# Side-chain changes in a nanobody designed against a PadR family regulator

The target is a PadR family transcriptional regulator from an unclassified Deinococcus, possibly a single domain of it: MRPTNNILKVLAILSRTPDANHYPLQLSKEAKVNIGTVYALLDRLEQGKYVSSALEDIDPKQAGRPQRRYYHISKEGRAYLNEHVGELRQMFSEVAYA

The starting binder is a 122-residue nanobody, numbered sequentially rather than by an antibody scheme: QVQLQESGGGLVQAGGSLRLSCAASGTISSDNLKGWYRQAPGKEREFVATITSRGRTEYADSVKGRFTISRDNAKNTVYLQMNSLKPEDTAVYYCAVYEFGDDLSSFDYDYWGQGTQVTVSS

The two are predicted to dock like this:
């Protein structure tokens, strides 16, 4: 899979906190990428096994909201990101500095 | 180059239904679908619904339970079934796809259709 700016932005956010559950709306806000694009990117990344996903383990009635799908970067995703680290630095200068 | 054509818009009374279609031409797979968006006069374009190549759907809260997105991969077409329409749903509806660039020196592109008008009268 060829690296692009939006792919690397999303992978970088996932990789910064690899143990946290990441949600498409949160990724959209942090990466400053349109939510529809984020859904498309995540689907392609999951097909390539660069990320994995699952539904939240919550009871929707008790939580007062529907279950959400969350994402984690995989080993393959981290390897891909590490290969392209230079482009990542340039893209992070465009996203909020953490 | 992807070309997108929305169709199925029109005038309908509140409580009515419409079905929008978005046909994509060219060599680009529907796997890059961003989804359906809409823009009312004087407002920003907002996300409505999307469906992934694996059939996962997501909706804006304002349309959940009333709108249903589906796709026909053989026809390279995406549909938006809009039920229980309200005057607030009046907008130009767009479909969009996301095309990845060839490499890091290329930028990703969004392709938008020309839109189809939906008008819901009370």
């Amino acid at each position: 899979m060829r690296p692009t700016n939006n792919i690397l932005k999303v992978l970088a956010i996932l990789s910064r906190t690899p143990d946290a559950n990441h949600y498409p709306l949160q990724l959209s806000k942090e990466a400053k990428v349109n939510i529809g694009t984020v859904y498309a990117l995540l689907d392609r990344l999951e097909q390539g096994k660069y990320v994995s996903s699952a539904l939240e383990d919550i009871d929707p009635k008790q939580a007062g909201r529907p279950q959400r799908r969350y994402y984690h970067i995989s080993k393959e995703g981290r390897a891909y990101l590490n290969e392209h680290v230079g482009e990542l630095r340039q893209m992070f200068s465009e996203v909020a500095y953490a | 180059q992807v070309q997108l054509q929305e169709s199925g818009g029109g005038l309908v009374q509140a409580g009515g239904s419409l079905r929008l279609s978005c046909a994509a031409s060219g060599t680009i797979s529907s796997d890059n679908l961003k989804g359906w968006y809409r823009q009312a006069p004087g407002k920003e374009r907002e996300f409505v619904a999307t469906i992934t190549s694996r059939g996962r759907t997501e909706y804006a809260d304002s349309v959940k339970g009333r709108f249903t997105i589906s796709r026909d991969n053989a026809k390279n077409t995406v549909y938006l079934q809009m039920n229980s329409l309200k005057p607030e749903d009046t907008a130009v509806y767009y479909c969009a796809v996301y095309e990845f660039g060839d490499d890091l020196s290329s930028f990703d592109y969004d392709y938008w259709g020309q839109g189809t008008q939906v008008t819901v009268s009370s």

The site covers the target's N-terminal residues, the helical stretch from Ile35 to Gln47, and nearby Arg69. Initially, the binder's framework meets target Asn34 to Tyr39, CDR2 faces the acidic Asp43 and Glu46, and CDR3 reaches from Leu41 and Arg44 to the N-terminus.

All structures and changes in binding come from computational prediction, with no laboratory measurement. Each candidate is made from, and compared with, the parent, meaning the best design so far.

## 1. Y98F and F100I

Together, Y98F and F100I are predicted to be neutral. In CDR3, residue 98 loses its hydroxyl and moves from target Thr37 and Leu41 to Gly36. Ile100 keeps the phenylalanine's contacts with target Leu41 and Arg44 and adds Ala40, suggesting that a ring is dispensable there. The parent stays.

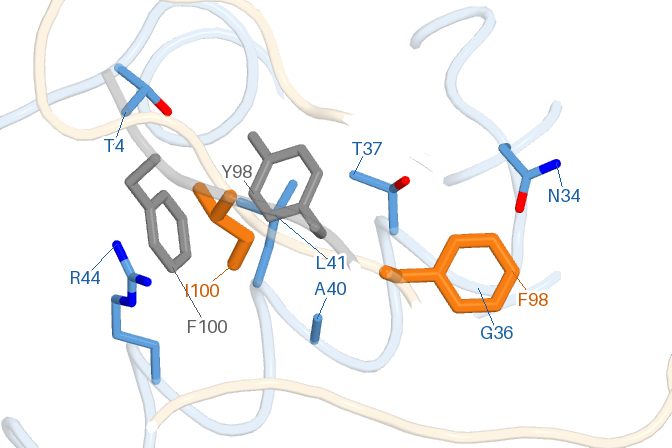
Y98F and F100I near target Gly36, Thr37, Leu41 and Arg44, with old side chains gray, new ones orange and target residues blue. In every panel, a dashed line is a polar contact in that particular model; the discussion ignores those that don't recur across predictions.

## 2. L33W, R56Y and D108L

The candidate with L33W, R56Y and D108L ranks far lower and has no reliable pose. It gives up Arg56's salt bridge to target Glu46 and Asp108's hydrogen bonds to target Thr4 and Asn6, while adding bulk near target Gly36. Any of these could be responsible.

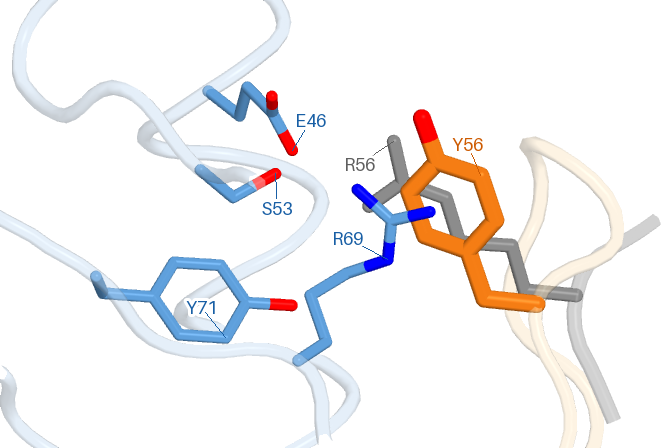
R56Y with target Glu46, Arg69 and Tyr71.

## 3. G101R

G101R alone causes a large predicted loss, leaving the binder's placement uncertain. Gly101 only grazes target Thr4. Arginine may crowd this spot, repel target Arg2 and Arg44, or restrict a CDR3 backbone that needs glycine's freedom.

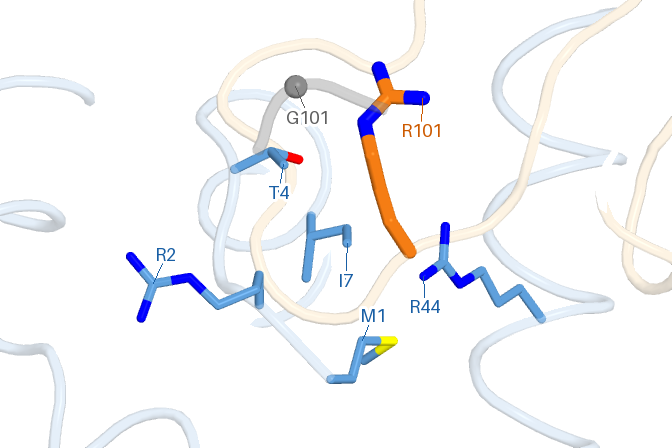
G101R laid onto the parent's pose, near target Arg2, Thr4 and Arg44.

## 4. D31I and D108E

With D31I and D108E, the modelled interaction gets stronger. Residue 31, in CDR1, has no stable target contact in either form. The longer Glu108 keeps a hydrogen bond to target Thr4, loses the one to Asn6 and reaches Ile7. The pose also shifts, bringing binder Leu104 against target Ile7, Arg44 and Tyr50. Both changes enter the parent, their contributions unseparated.

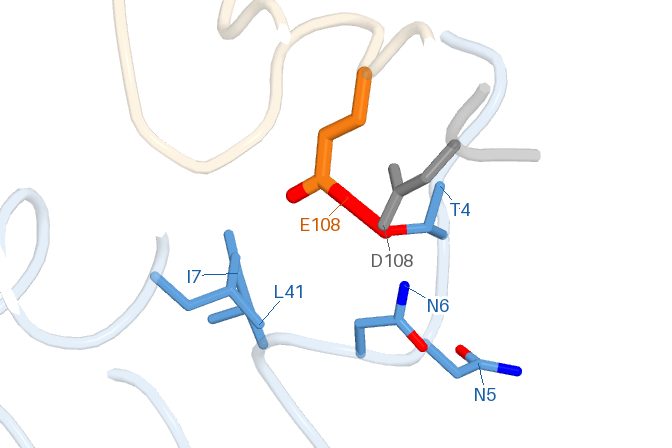
D108E beside target Thr4, Asn6 and Ile7.

## 5. T50S, L104F and F107Y

Predicted affinity is lower with T50S, L104F and F107Y. Lacking threonine's methyl group, Ser50 scarcely reaches target Tyr39. Phe104 adds packing on target Leu45 but loses the contacts with Tyr80, and residue 107 remains unengaged. Either loss might outweigh the new packing, and the parent is kept.

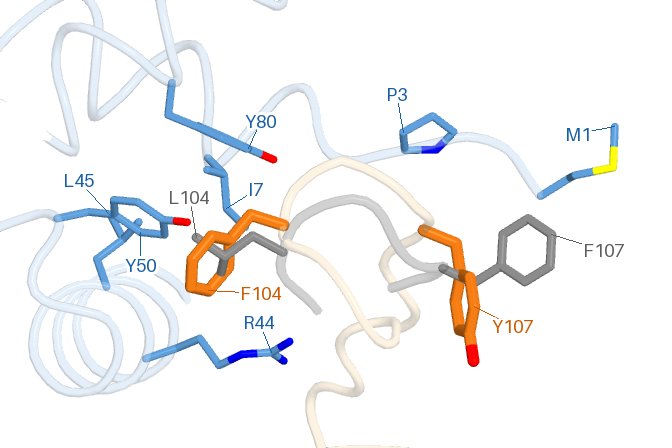
L104F and F107Y with target Ile7, Leu45, Tyr50 and Tyr80.

## 6. R54S, L104S and S106P

R54S, L104S and S106P yield a predicted gain. In CDR2, Ser54 trades a salt bridge with target Glu46 for side-chain and backbone hydrogen bonds to Asp43. Ser104 abandons leucine's packing, Pro106 lies lightly against target Arg2 to Asn5, and binder Asp103 gains a salt bridge to Arg2. CDR3 may be better placed along the N-terminus, although no change is isolated. All three are carried forward.

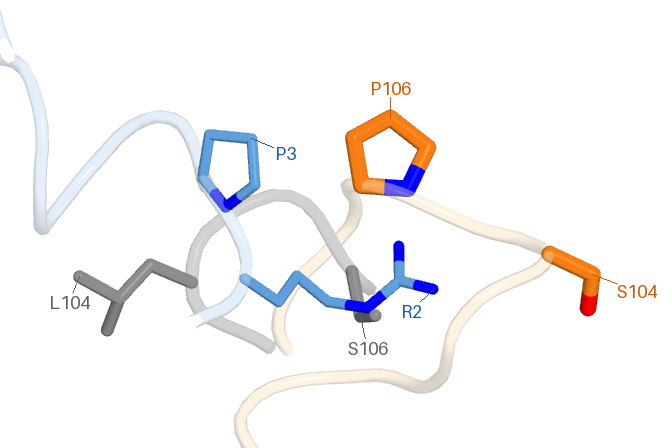
L104S and S106P near target Arg2 and Pro3, with the old binder laid onto the new pose.

## 7. K34T and E58I

The pair K34T and E58I is predicted to be strongly deleterious. Binder Lys34 lies across target Asn34 and Gly36 and hydrogen-bonds to Thr37, whereas the short threonine holds none of these contacts. Since Ile58 still packs on target Tyr39, the lost reach of lysine is the likelier cause.

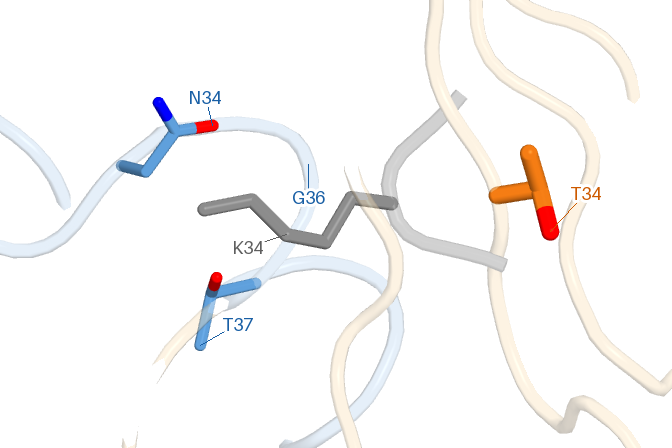
K34T opposite target Asn34, Gly36 and Thr37.

## 8. I31L and S54A

I31L with S54A ranks about level with the parent, which stays. Leu31 lacks the backbone hydrogen bond that Ile31 now makes to target Arg44, and Ala54 loses both bonds to target Asp43. These bonds may matter little, or new packing by binder Lys34 and Phe47 may compensate.

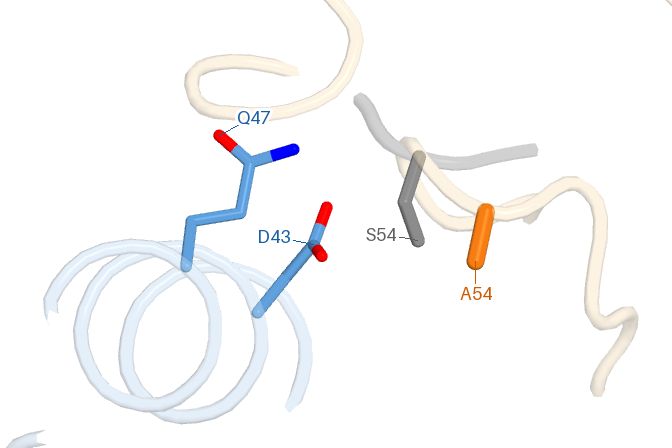
S54A beside target Asp43 and Gln47.

## 9. E108D

Reverting Glu108 alone, through E108D, weakens the modelled interaction. In this parent, glutamate hydrogen-bonds to target Thr4 and Asn6 and to the backbone of Asn5 and Asn6. Aspartate instead sits at target Asn34 and Thr37. The charge is unchanged, so the extra methylene probably helps the carboxylate reach the start of the target's first helix. Glu108 is retained.

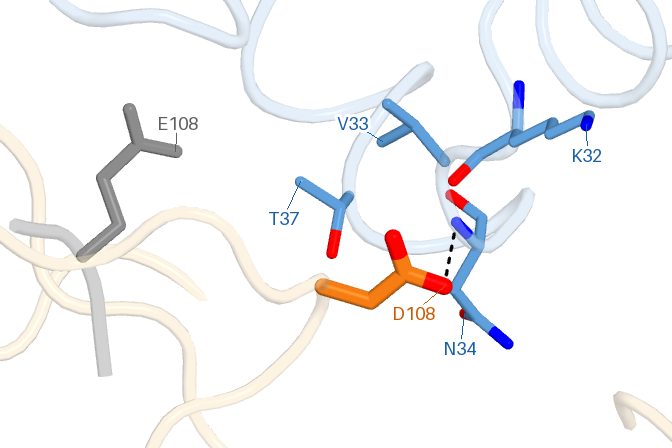
E108D near target Asn34 and Thr37, with the old binder laid onto the new pose.

## 10. F100V

F100V is predicted to be beneficial and joins the parent. The phenylalanine packs against target Leu41 and Arg44, while valine only brushes Arg2, Thr4 and Arg44, and binder Asp103 loses its salt bridge to Arg2. These contacts do not explain the gain, though a smaller residue may let CDR3 settle more comfortably.

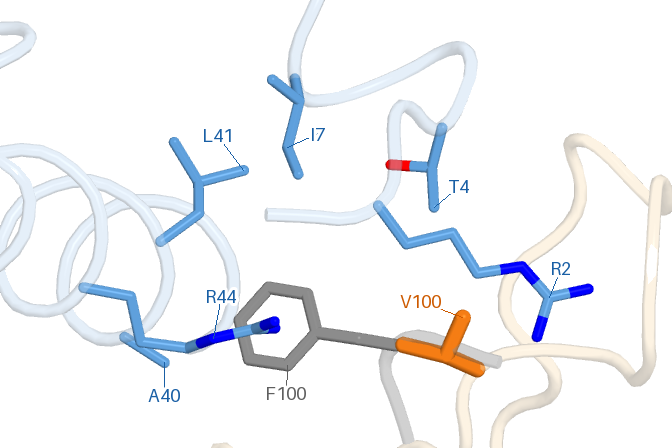
F100V among target Arg2, Thr4, Leu41 and Arg44.

## 11. N32S and E58R

Combining N32S and E58R gives a predicted loss. Residue 32 stays at the fringe of target Arg44. Arg58 preserves packing on target Tyr39 but puts a positive charge near target Arg69, so repulsion is a plausible cause.

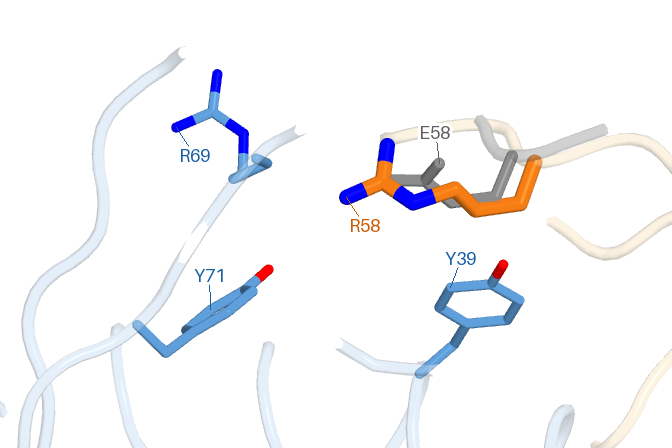
E58R with target Tyr39, Arg69 and Tyr71.

## 12. S104L and P106S

S104L and P106S restore two starting residues, and predicted affinity is much lower. Leu104 regains target Ile7, Arg44 and Tyr50. However, residue 106 loses the parent's backbone hydrogen bond to target Asn5, and binder residues 101 to 103 lose theirs to Arg2. The loop appears to have two arrangements, with the one along the N-terminus preferred over the one offering hydrophobic packing.

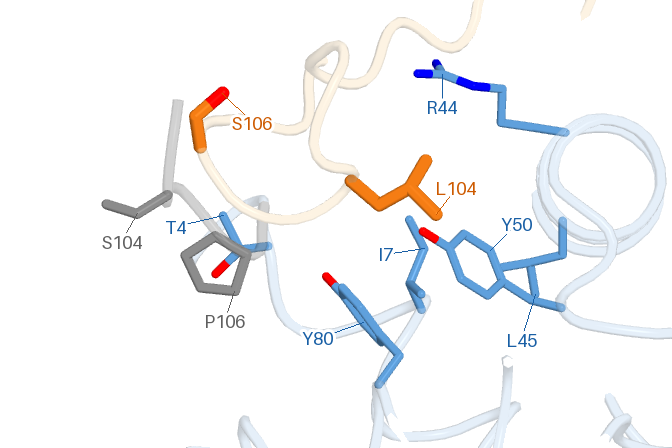
S104L and P106S near target Ile7, Arg44 and Tyr50, with the old binder laid onto the new pose.

## 13. K34L, T52S and D102Y

With K34L, T52S and D102Y, the candidate ranks far lower and cannot be placed with confidence. In the parent, Lys34 hydrogen-bonds to target Asn34 and Thr37, Thr52 engages Tyr39 and Asp43, and the Asp102 backbone binds Arg2. Leucine cannot replace lysine's polar tip, but the blame cannot be assigned to one change.

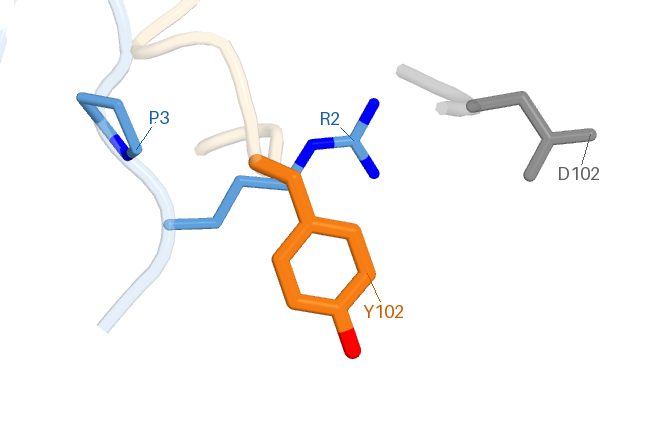
D102Y laid onto the parent's pose, beside target Arg2 and Pro3.

## 14. Y98P, P106V and F107P

A large predicted loss follows Y98P, P106V and F107P. Pro98 still packs on target Thr37 and Ala40, but residues 106 and 107 leave target Asn5. The pose shifts, and binder Lys34 loses its hydrogen bond to Thr37. Prolines restrict the backbone, so redistributing them may distort CDR3.

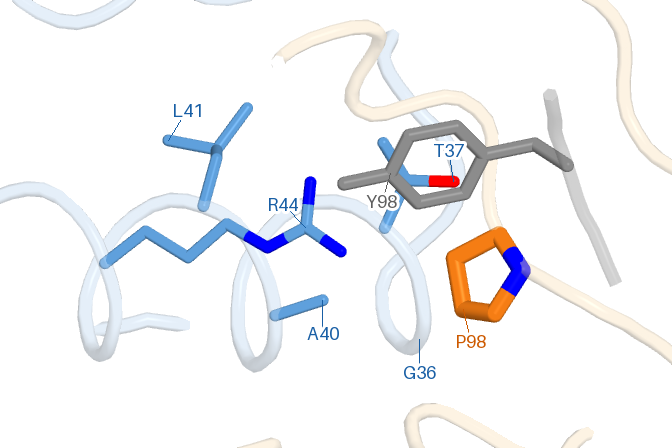
Y98P with target Gly36, Thr37 and Ala40.

## 15. S53N and E58N

The modelled interaction becomes much weaker with S53N and E58N. Ser53 hydrogen-bonds to target Asp43 and Gln47, whereas the larger asparagine makes only marginal contact with Asp43. Asn58 keeps its packing on target Tyr39. The missing serine bonds are the visible cost, although removing Glu58's charge may also contribute.

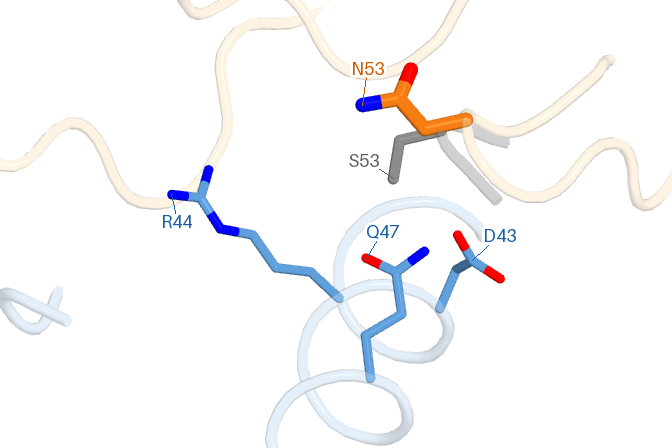
S53N facing target Asp43 and Gln47.

## 16. P106R

P106R leaves the ranking essentially unchanged, and the parent stays. Arg106 preserves the backbone-to-backbone hydrogen bond with target Asn5, and binder Asp103 regains its salt bridge to Arg2. Backbone placement therefore seems to matter more here than the proline ring itself.

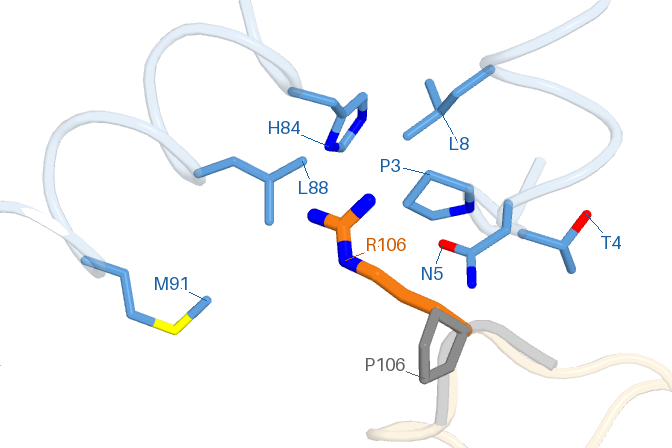
P106R near target Pro3, Asn5 and Leu8.

## The final design and what the target favors

The best design is candidate 10, which carries D31I, R54S, F100V, L104S, S106P and D108E. It ranks far above the start, and its interface is confidently predicted.

Final sequence: QVQLQESGGGLVQAGGSLRLSCAASGTISSINLKGWYRQAPGKEREFVATITSSGRTEYADSVKGRFTISRDNAKNTVYLQMNSLKPEDTAVYYCAVYEVGDDSSPFEYDYWGQGTQVTVSS

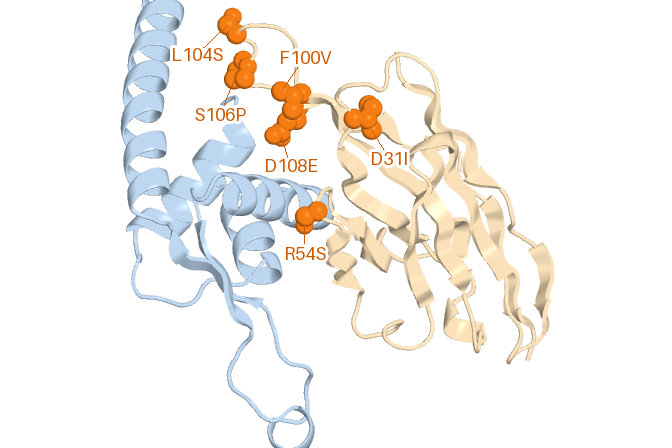
The final complex, with the target pale blue, the binder pale orange and side chains that differ from the start as orange spheres.

The predictions favor a CDR3 whose backbone follows the target's N-terminus, bonding to Arg2 through residues 101 to 103 and to Asn5 through residue 106. Single changes support glycine over arginine at 101, valine over phenylalanine at 100 and glutamate over aspartate at 108, while proline and arginine both suit 106. Serine at 104 is supported only in combination with other changes.

On the target's helical face, the models favor the long, polar binder Lys34 at target Asn34 and Thr37, and small hydroxyl side chains in CDR2 around target Asp43 and Gln47, though alanine appears tolerated at 54. Binder Phe47, Thr50, Thr52 and Glu58 cover target Tyr39, and Arg56 pairs with target Glu46. Framework Tyr37 and Phe47 contribute contacts but are never varied.

The predictions argue against pulling CDR3 off the N-terminus for hydrophobic packing, adding prolines at 98 and 107, replacing Lys34 or Ser53, and placing a positive residue at 58 near target Arg69. Each of these cautions rests on combined changes and is less certain than the single-change comparisons.